User: The target is a DUF7674 domain-containing protein from Rhodobacterales, or possibly one domain of it, and the binder is a nanobody.

Target sequence: MYRDFRSKFPELARAADTRHVKTWDSVEDDTAFSWFESLAGVINDQMEAERQGADLALVFSYFEEKLSESDEEVVNCIDVSFVENLFWRVKPKSAVNVWPKMPNSLQKLYLNFHGRPPIED

Starting nanobody: EVQLVESGGGLVQPGGSLRLSCAASGSISNIYKMAWYRQAPGKGRELVAGILGSGVTDYADSVKGRFTISRDNAKNTLYLQMNSLRPEDTAVYYCAFRILSDNGTLAFLYWGQGTLVTVSS

Computed backbone of the complex, before any changes:
Amino acid sequence: MYRDFRSKFPELARAADTRHVKTWDSVEDDTAFSWFESLAGVINDQMEAERQGADLALVFSYFEEKLSESDEEVVNCIDVSFVENLFWRVKPKSAVNVWPKMPNSLQKLYLNFHGRPPIED
Amino acid sequence: EVQLVESGGGLVQPGGSLRLSCAASGSISNIYKMAWYRQAPGKGRELVAGILGSGVTDYADSVKGRFTISRDNAKNTLYLQMNSLRPEDTAVYYCAFRILSDNGTLAFLYWGQGTLVTVSS
Repeated sequence: MYRDFRSKFPELARAADTRHVKTWDSVEDDTAFSWFESLAGVINDQMEAERQGADLALVFSYFEEKLSESDEEVVNCIDVSFVENLFWRVKPKSAVNVWPKMPNSLQKLYLNFHGRPPIED
Repeated sequence: EVQLVESGGGLVQPGGSLRLSCAASGSISNIYKMAWYRQAPGKGRELVAGILGSGVTDYADSVKGRFTISRDNAKNTLYLQMNSLRPEDTAVYYCAFRILSDNGTLAFLYWGQGTLVTVSS
């Protein structure tokens, strides 16, 4: 998943690398897991800045496809590292433009942890 | 196995202060993230503050400037100093540790039992 994502979304991958270095001080051997939290942070910042750095629908479709593969390690990474950290410090008014673009499978992971959608004030 | 026990909750008047503690038992290695969450009645779970294994901290906008997350490595204890408390801070507060597997491919989530904070006159 990690190398494949970087190949398909190189601009997002560069932004995630920059954020990851600032947050973790370095790239470590287990970068693949924690890196997807850094990716979620980049997407959150774009939501708040009202920037379209990437087609979020394509990114969400990518992760939806990866969830269907039933690999426990990939599913755990998408759930815990990426989805759980989406919408962090994103105002509901910004989140309302992004939440409907998320496939049902990703929305379910978010709701299972957070208990409510990010669009409620 | 890791066990987390929160303490320090209680009833406090608006403008008051509380300090929450989360004592961790067992051997703790590969810490990915430590965090405080809260859940008010009828509400979803909200991230209040987090501290990464690197030591980087972050806060929800609603608590920024009032709450301080910290850790004591010698005691394996996570703290949340809560100042200038408001009625909307009333919730059950949970500590959570995310610990990576030895190969860094899975994250394990450990929760405390929760401690009730009530802010009321």

Where do they meet?

Advisor: The target's site is mostly helical, with aromatic residues such as Trp24, Phe33 and Phe113 alongside the acidic Glu37, Glu72, Glu73 and Glu84. Its loops add Trp88, Arg89 and Arg116. Numbering is sequential along each chain, without an antibody scheme. All structures and binding changes here are computed predictions, not laboratory measurements.

User: In the nanobody's CDR1, Lys33 forms a salt bridge with target Glu37 and a hydrogen bond with Asn85. In CDR2, Ser54 bonds to the target's Thr23 backbone and touches Trp24. What do Lys33→Asn and Ser54→Thr do?

Advisor: The mutant scores below the starting design, which remains the incumbent, the best so far. It has no reliable predicted placement. Asparagine's lack of charge is a plausible cause, though the swaps cannot be separated.

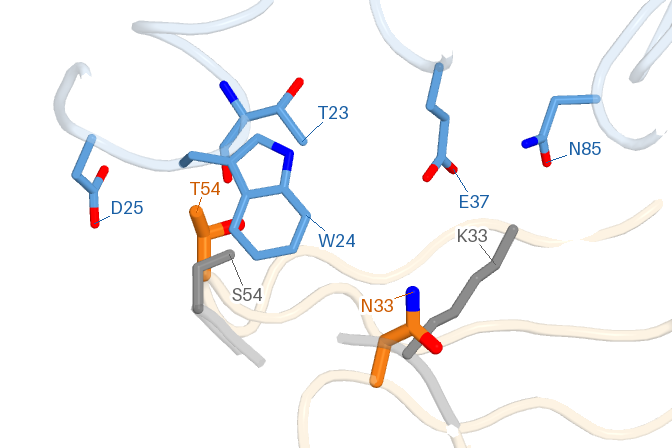
Lys33→Asn and Ser54→Thr overlaid on the earlier pose, with old side chains gray, new ones orange, and target Thr23, Trp24, Glu37 and Asn85 blue. Only one of the repeated predictions is pictured each time, with dashes for its possible hydrogen bonds; the text counts only contacts that most of the models share.

User: Leu52 in CDR2 rests against target Trp24, while Leu109 in CDR3 grazes target Phe113. What about Leu52→Lys with Leu109→Ile?

Advisor: The predicted effect is positive, and both swaps enter the incumbent. Lys52 lies against target Thr23 and Trp24 and pairs with Glu37, although binder Ser54 leaves Trp24. Ile109 stays peripheral. Lysine probably suits this spot because its hydrocarbon stem covers the ring while its charged tip reaches the acid.

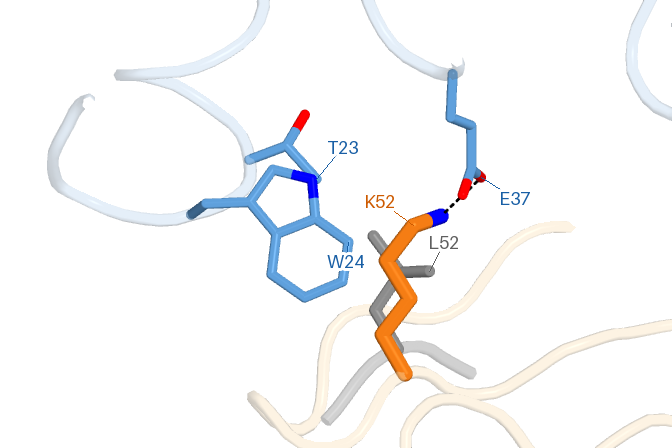
Leu52→Lys beside target Thr23, Trp24 and Glu37.

User: Tyr32 in CDR1 contacts target Trp24, Phe33 and Ser34 and hydrogen-bonds to Glu37. Leu106 in CDR3 lies along target Glu72, Glu73 and Asn76. How do Tyr32→Arg and Leu106→Pro fare?

Advisor: They score far below the incumbent, and no dependable complex emerges. Arginine may fit the aromatic patch poorly, proline may distort CDR3, or both.

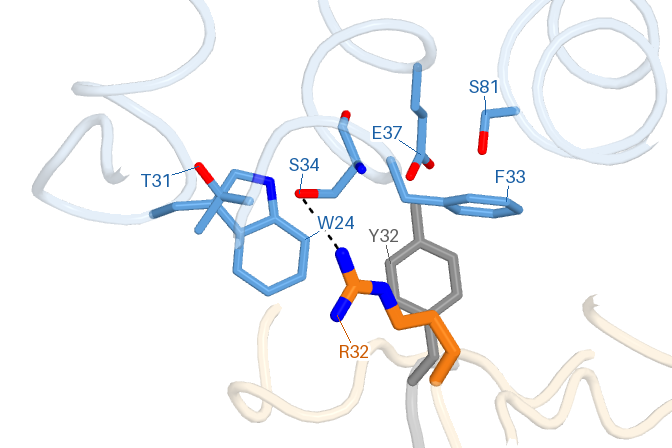
Tyr32→Arg among target Trp24, Phe33, Ser34 and Glu37.

User: Binder Lys52 touches target Thr23, Trp24 and Glu37, and Leu100 in CDR3 meets target Phe33. What follows from Lys52→Met and Leu100→Arg?

Advisor: The pair is computed to be unfavorable. Arg100 still meets target Phe33, but Met52 keeps only Trp24, and binder Tyr32 loses target Phe33, Ser34 and Glu37. This fits a need for a polar tip at position 52, though Arg100 may share responsibility.

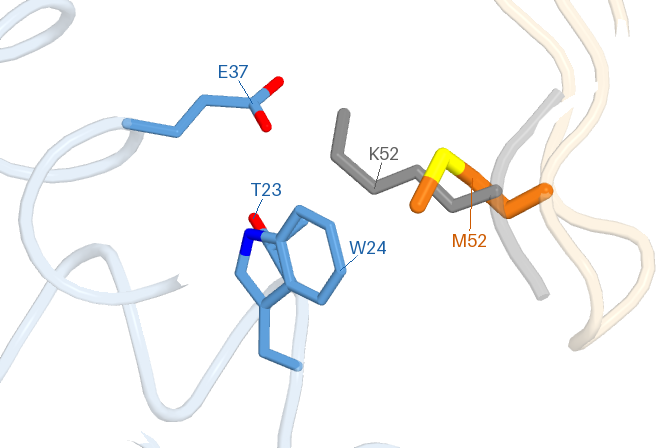
Lys52→Met near target Thr23, Trp24 and Glu37.

User: Arg98 in CDR3 leans on target Val80 and pairs with Glu84, much as binder Lys33 pairs with Glu37. What of Lys33→Glu with Arg98→Leu?

Advisor: The predicted effect is strongly negative, and the binding geometry is uncertain. The likely trouble is removing positive partners for the target's acids while placing a negative charge near its Glu37.

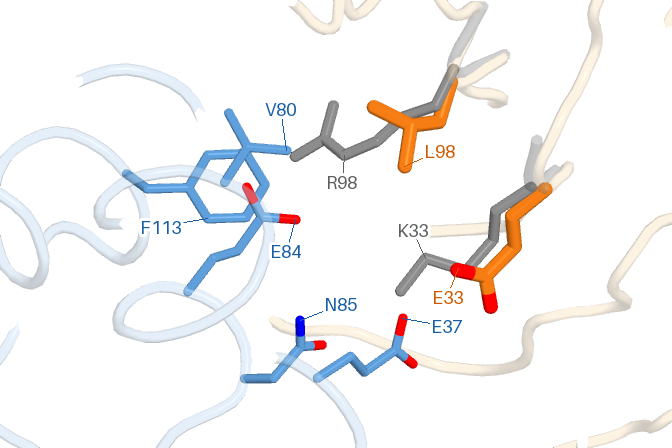
Lys33→Glu and Arg98→Leu overlaid on the earlier pose, with target Glu37, Val80, Glu84 and Asn85.

User: Binder Tyr32 and Lys33 both engage target Glu37, and Ile109 brushes target Phe113. How about Tyr32→Phe, Lys33→Ile and Ile109→Phe?

Advisor: This mutant scores far below the incumbent and cannot be placed reliably. Removing both hydroxyl and amine plausibly leaves target Glu37 short of polar partners, although extra bulk at binder position 109 could also matter.

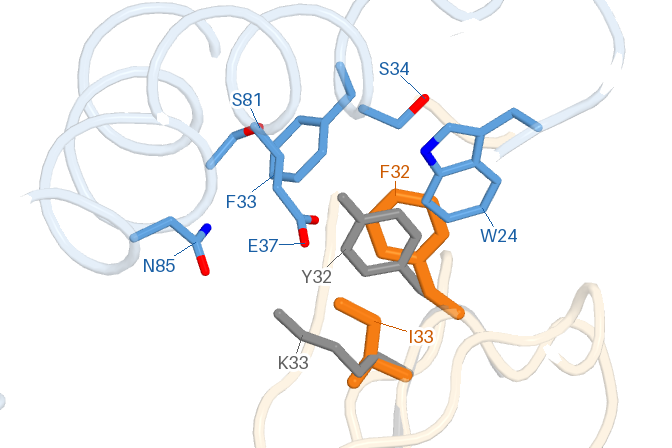
Tyr32→Phe and Lys33→Ile overlaid on the earlier pose, with target Trp24, Phe33, Glu37 and Asn85.

User: What does Leu106→Tyr do alone, where leucine contacts target Glu72, Glu73 and Asn76?

Advisor: It is computed to be favorable and joins the incumbent. Tyrosine touches the same residues, while binder Lys33 loses its salt bridge to target Glu37, so the contacts alone don't explain the gain. A broad ring with a polar edge may cover this polar surface better.

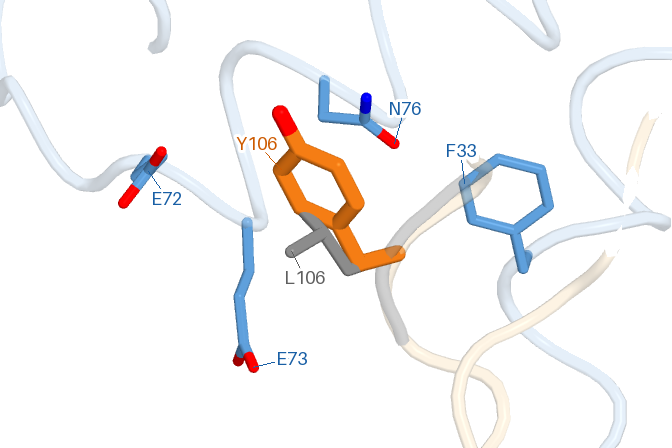
Leu106→Tyr with target Phe33, Glu72, Glu73 and Asn76.

User: Consider Arg98→Glu, Leu100→Thr and Ile109→Met. On the target, the arginine contacts Val80 and Glu84, the leucine Phe33, and the isoleucine, faintly, Phe113.

Advisor: Together they are computed to be highly unfavorable, with no trustworthy pose. Repulsion between binder Glu98 and target Glu84 is a reasonable suspect, and the smaller threonine may cover target Phe33 poorly.

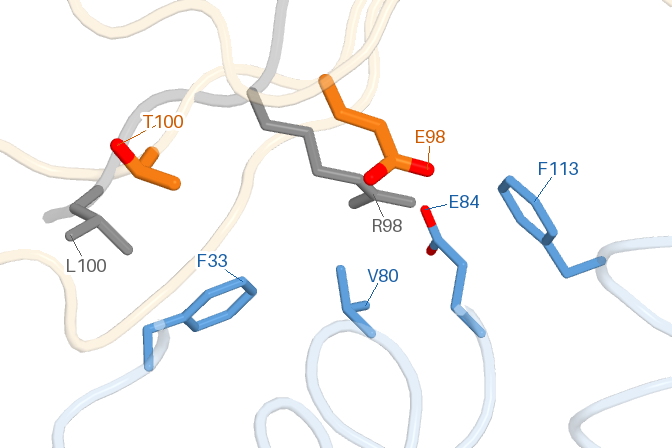
Arg98→Glu and Leu100→Thr with target Phe33, Val80, Glu84 and Phe113.

User: Val56 in CDR2 touches target Thr23, whereas Ser101 and Asp102 in CDR3 make no lasting contact. What about Val56→Ser, Ser101→Asp and Asp102→Ser?

Advisor: The predicted effect is neutral, so the incumbent stays. Ser56 still touches target Thr23, binder Lys33 gains bonds to target Glu37 and Asn85, and binder Ser54 regains target Trp24. However, Asp101 sits near the like-charged target Glu73, perhaps offsetting those gains.

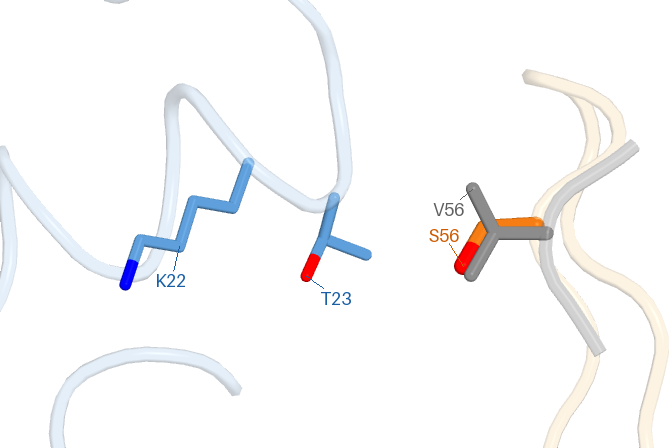
Val56→Ser beside target Lys22 and Thr23.

User: Asn103 in CDR3 only skims target Glu73. What does Asn103→Ser do?

Advisor: It scores about level with the incumbent and is not kept. Serine's contact is equally marginal, which may explain the tie. Elsewhere, binder Lys33 picks up target Glu37 and Asn85, while binder Arg98 slips off target Val80.

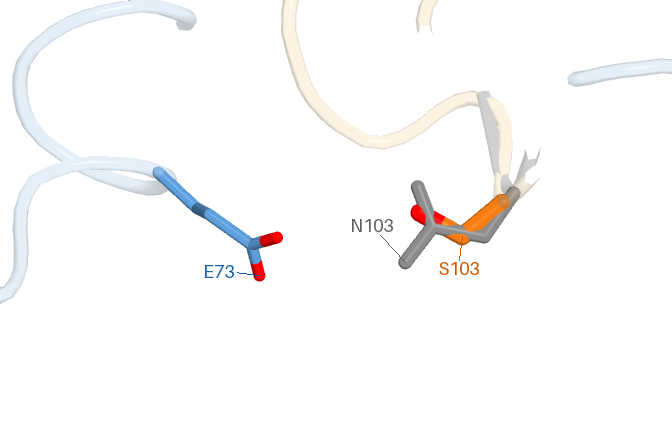
Asn103→Ser near target Glu73.

User: In CDR3, Thr105 touches and hydrogen-bonds to target Glu73, while Ile99 and Phe108 have no consistent target partner. How do Ile99→Leu, Thr105→Arg and Phe108→Tyr fare?

Advisor: The mutant scores above the incumbent and replaces it. Arg105 lies against target Glu73 without a salt bridge, and binder Asn103 now supplies the hydrogen bond. Binder Lys33 engages target Glu37 and Asn85. Leu99 and Tyr108 stay off the target, so the gain could reflect loop shape, positive charge near an acidic patch, or both.

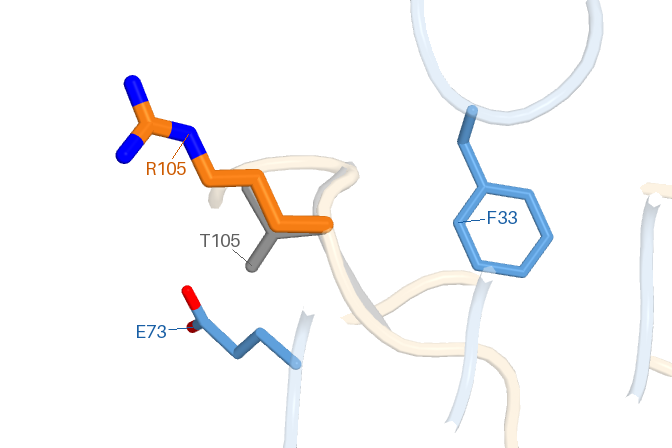
Thr105→Arg with target Phe33 and Glu73.

User: And Ile109→Val, where isoleucine just reaches target Phe113?

Advisor: It is computed to be neutral, and Ile109 stays. The shorter valine loses that faint contact, which suggests it contributes little.

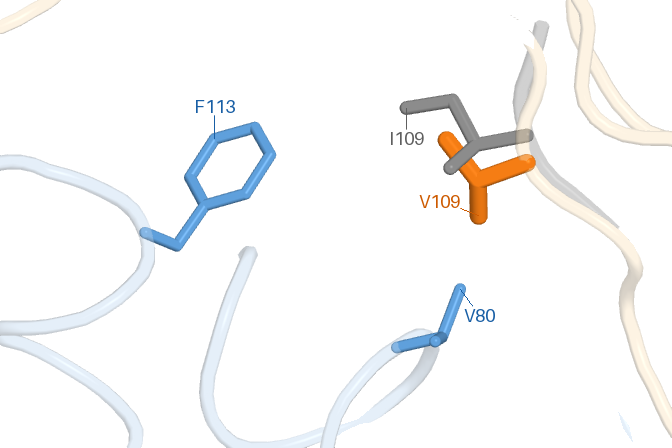
Ile109→Val with target Val80 and Phe113.

User: Binder Lys33 and Lys52 both pair with target Glu37, and Arg105 rests on target Glu73. What happens with Lys33→Arg, Lys52→Tyr and Arg105→Ile?

Advisor: The mutant scores about even with the incumbent, which stands. Arg33 bridges target Glu37 and Glu84, while Tyr52 covers target Thr23 and Trp24 and hydrogen-bonds to Glu37. Ile105 still touches target Glu73, though binder Asn103 loses its bond there. The replacements seem to do similar jobs, but gains could be masking losses.

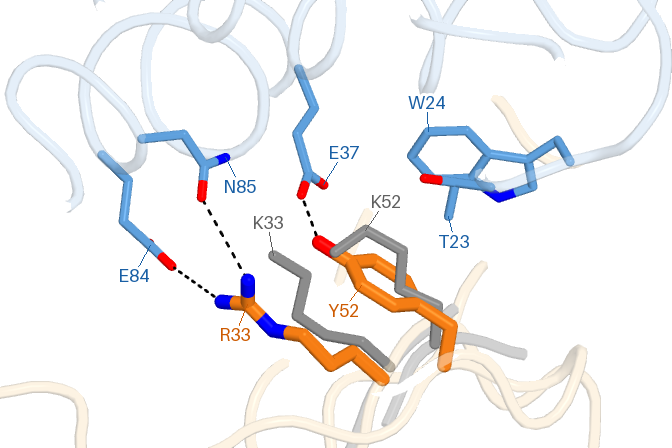
Lys33→Arg and Lys52→Tyr with target Thr23, Trp24, Glu37 and Glu84.

User: Binder Asn103 and Arg105 both contact target Glu73, while Leu99 has no regular target contact. What about Leu99→Val, Asn103→Gly and Arg105→Leu?

Advisor: The predicted effect is negative. Leu105 keeps touching target Glu73, but Gly103 loses the hydrogen bond, and binder Tyr32 loses target Phe33, Ser34 and Glu37. Glycine may loosen CDR3 and disturb neighboring CDR1, though no swap is isolated.

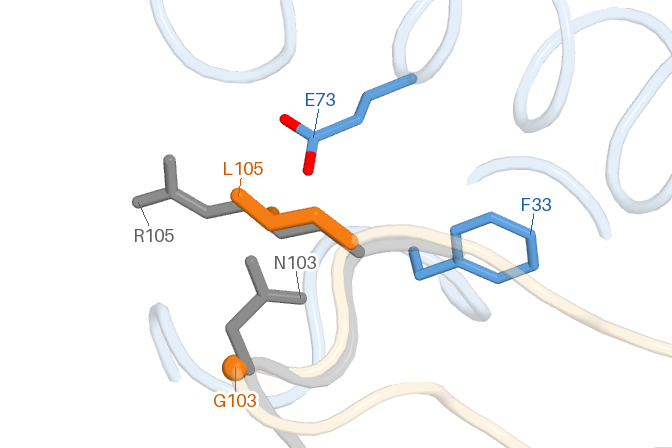
Asn103→Gly and Arg105→Leu with target Phe33 and Glu73.

User: Binder Lys52 spans target Thr23, Trp24 and Glu37, and Gly104 in CDR3 grazes target Phe33. What do Lys52→Pro and Gly104→Pro do?

Advisor: They score far below the incumbent. Pro52 loses all of lysine's contacts. Pro104 meets target Glu73, while binder Asn103 and Tyr106 lose it. New contacts from binder Ser54, Arg105 and Ile109 apparently cannot compensate. The missing salt bridge and proline's backbone constraints are both plausible causes.

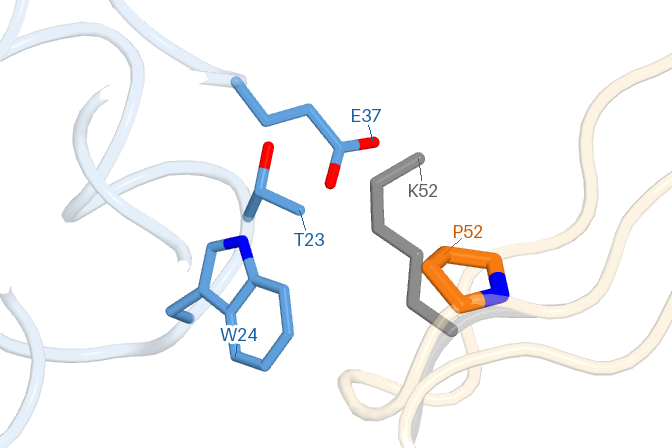
Lys52→Pro with target Thr23, Trp24 and Glu37.

User: Which design comes out best overall?

Advisor: The incumbent carrying Leu52→Lys, Ile99→Leu, Thr105→Arg, Leu106→Tyr, Phe108→Tyr and Leu109→Ile. It scores far above the start, with a confidently predicted interface.

Final nanobody: EVQLVESGGGLVQPGGSLRLSCAASGSISNIYKMAWYRQAPGKGRELVAGIKGSGVTDYADSVKGRFTISRDNAKNTLYLQMNSLRPEDTAVYYCAFRLLSDNGRYAYIYWGQGTLVTVSS

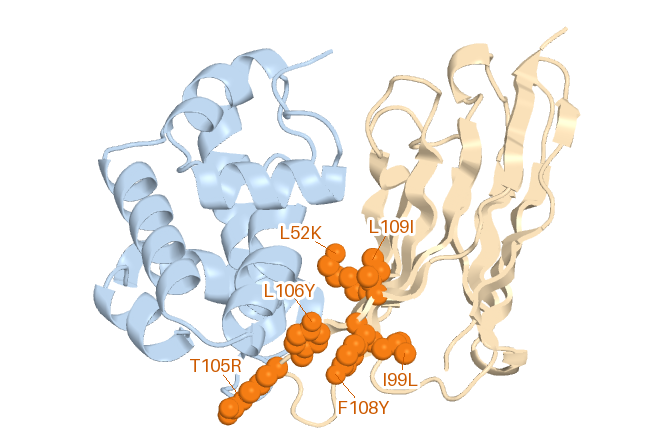
The final complex, with the target pale blue, the binder pale orange and side chains that differ from the start as orange spheres.

User: What does this target want from a binder?

Advisor: The predictions favor side chains that cover its aromatic residues and give its acids polar partners. Around target Glu37, that means binder Tyr32, a positive residue at 33, and a residue at 52 combining a nonpolar body with a polar tip, such as lysine or possibly tyrosine.

In CDR3, they favor Arg98 opposite target Glu84, Leu100 against target Phe33, and Tyr106 along target Glu72, Glu73 and Asn76. Tyr106 is the only gain traced to a single swap. Position 103 tolerates serine, and 109 tolerates valine.

Other modelled binder contacts are untested by swaps: Tyr37, Arg45 and Trp111 surround target Phe113, while Leu47, Asp58 and Asp61 meet the target's Trp88 and Arg89 loop.

The predictions disfavor uncharged or acidic residues at binder position 33 or 98, replacing Tyr32, and prolines in the contacting loops, although each warning rests on mutants with several swaps.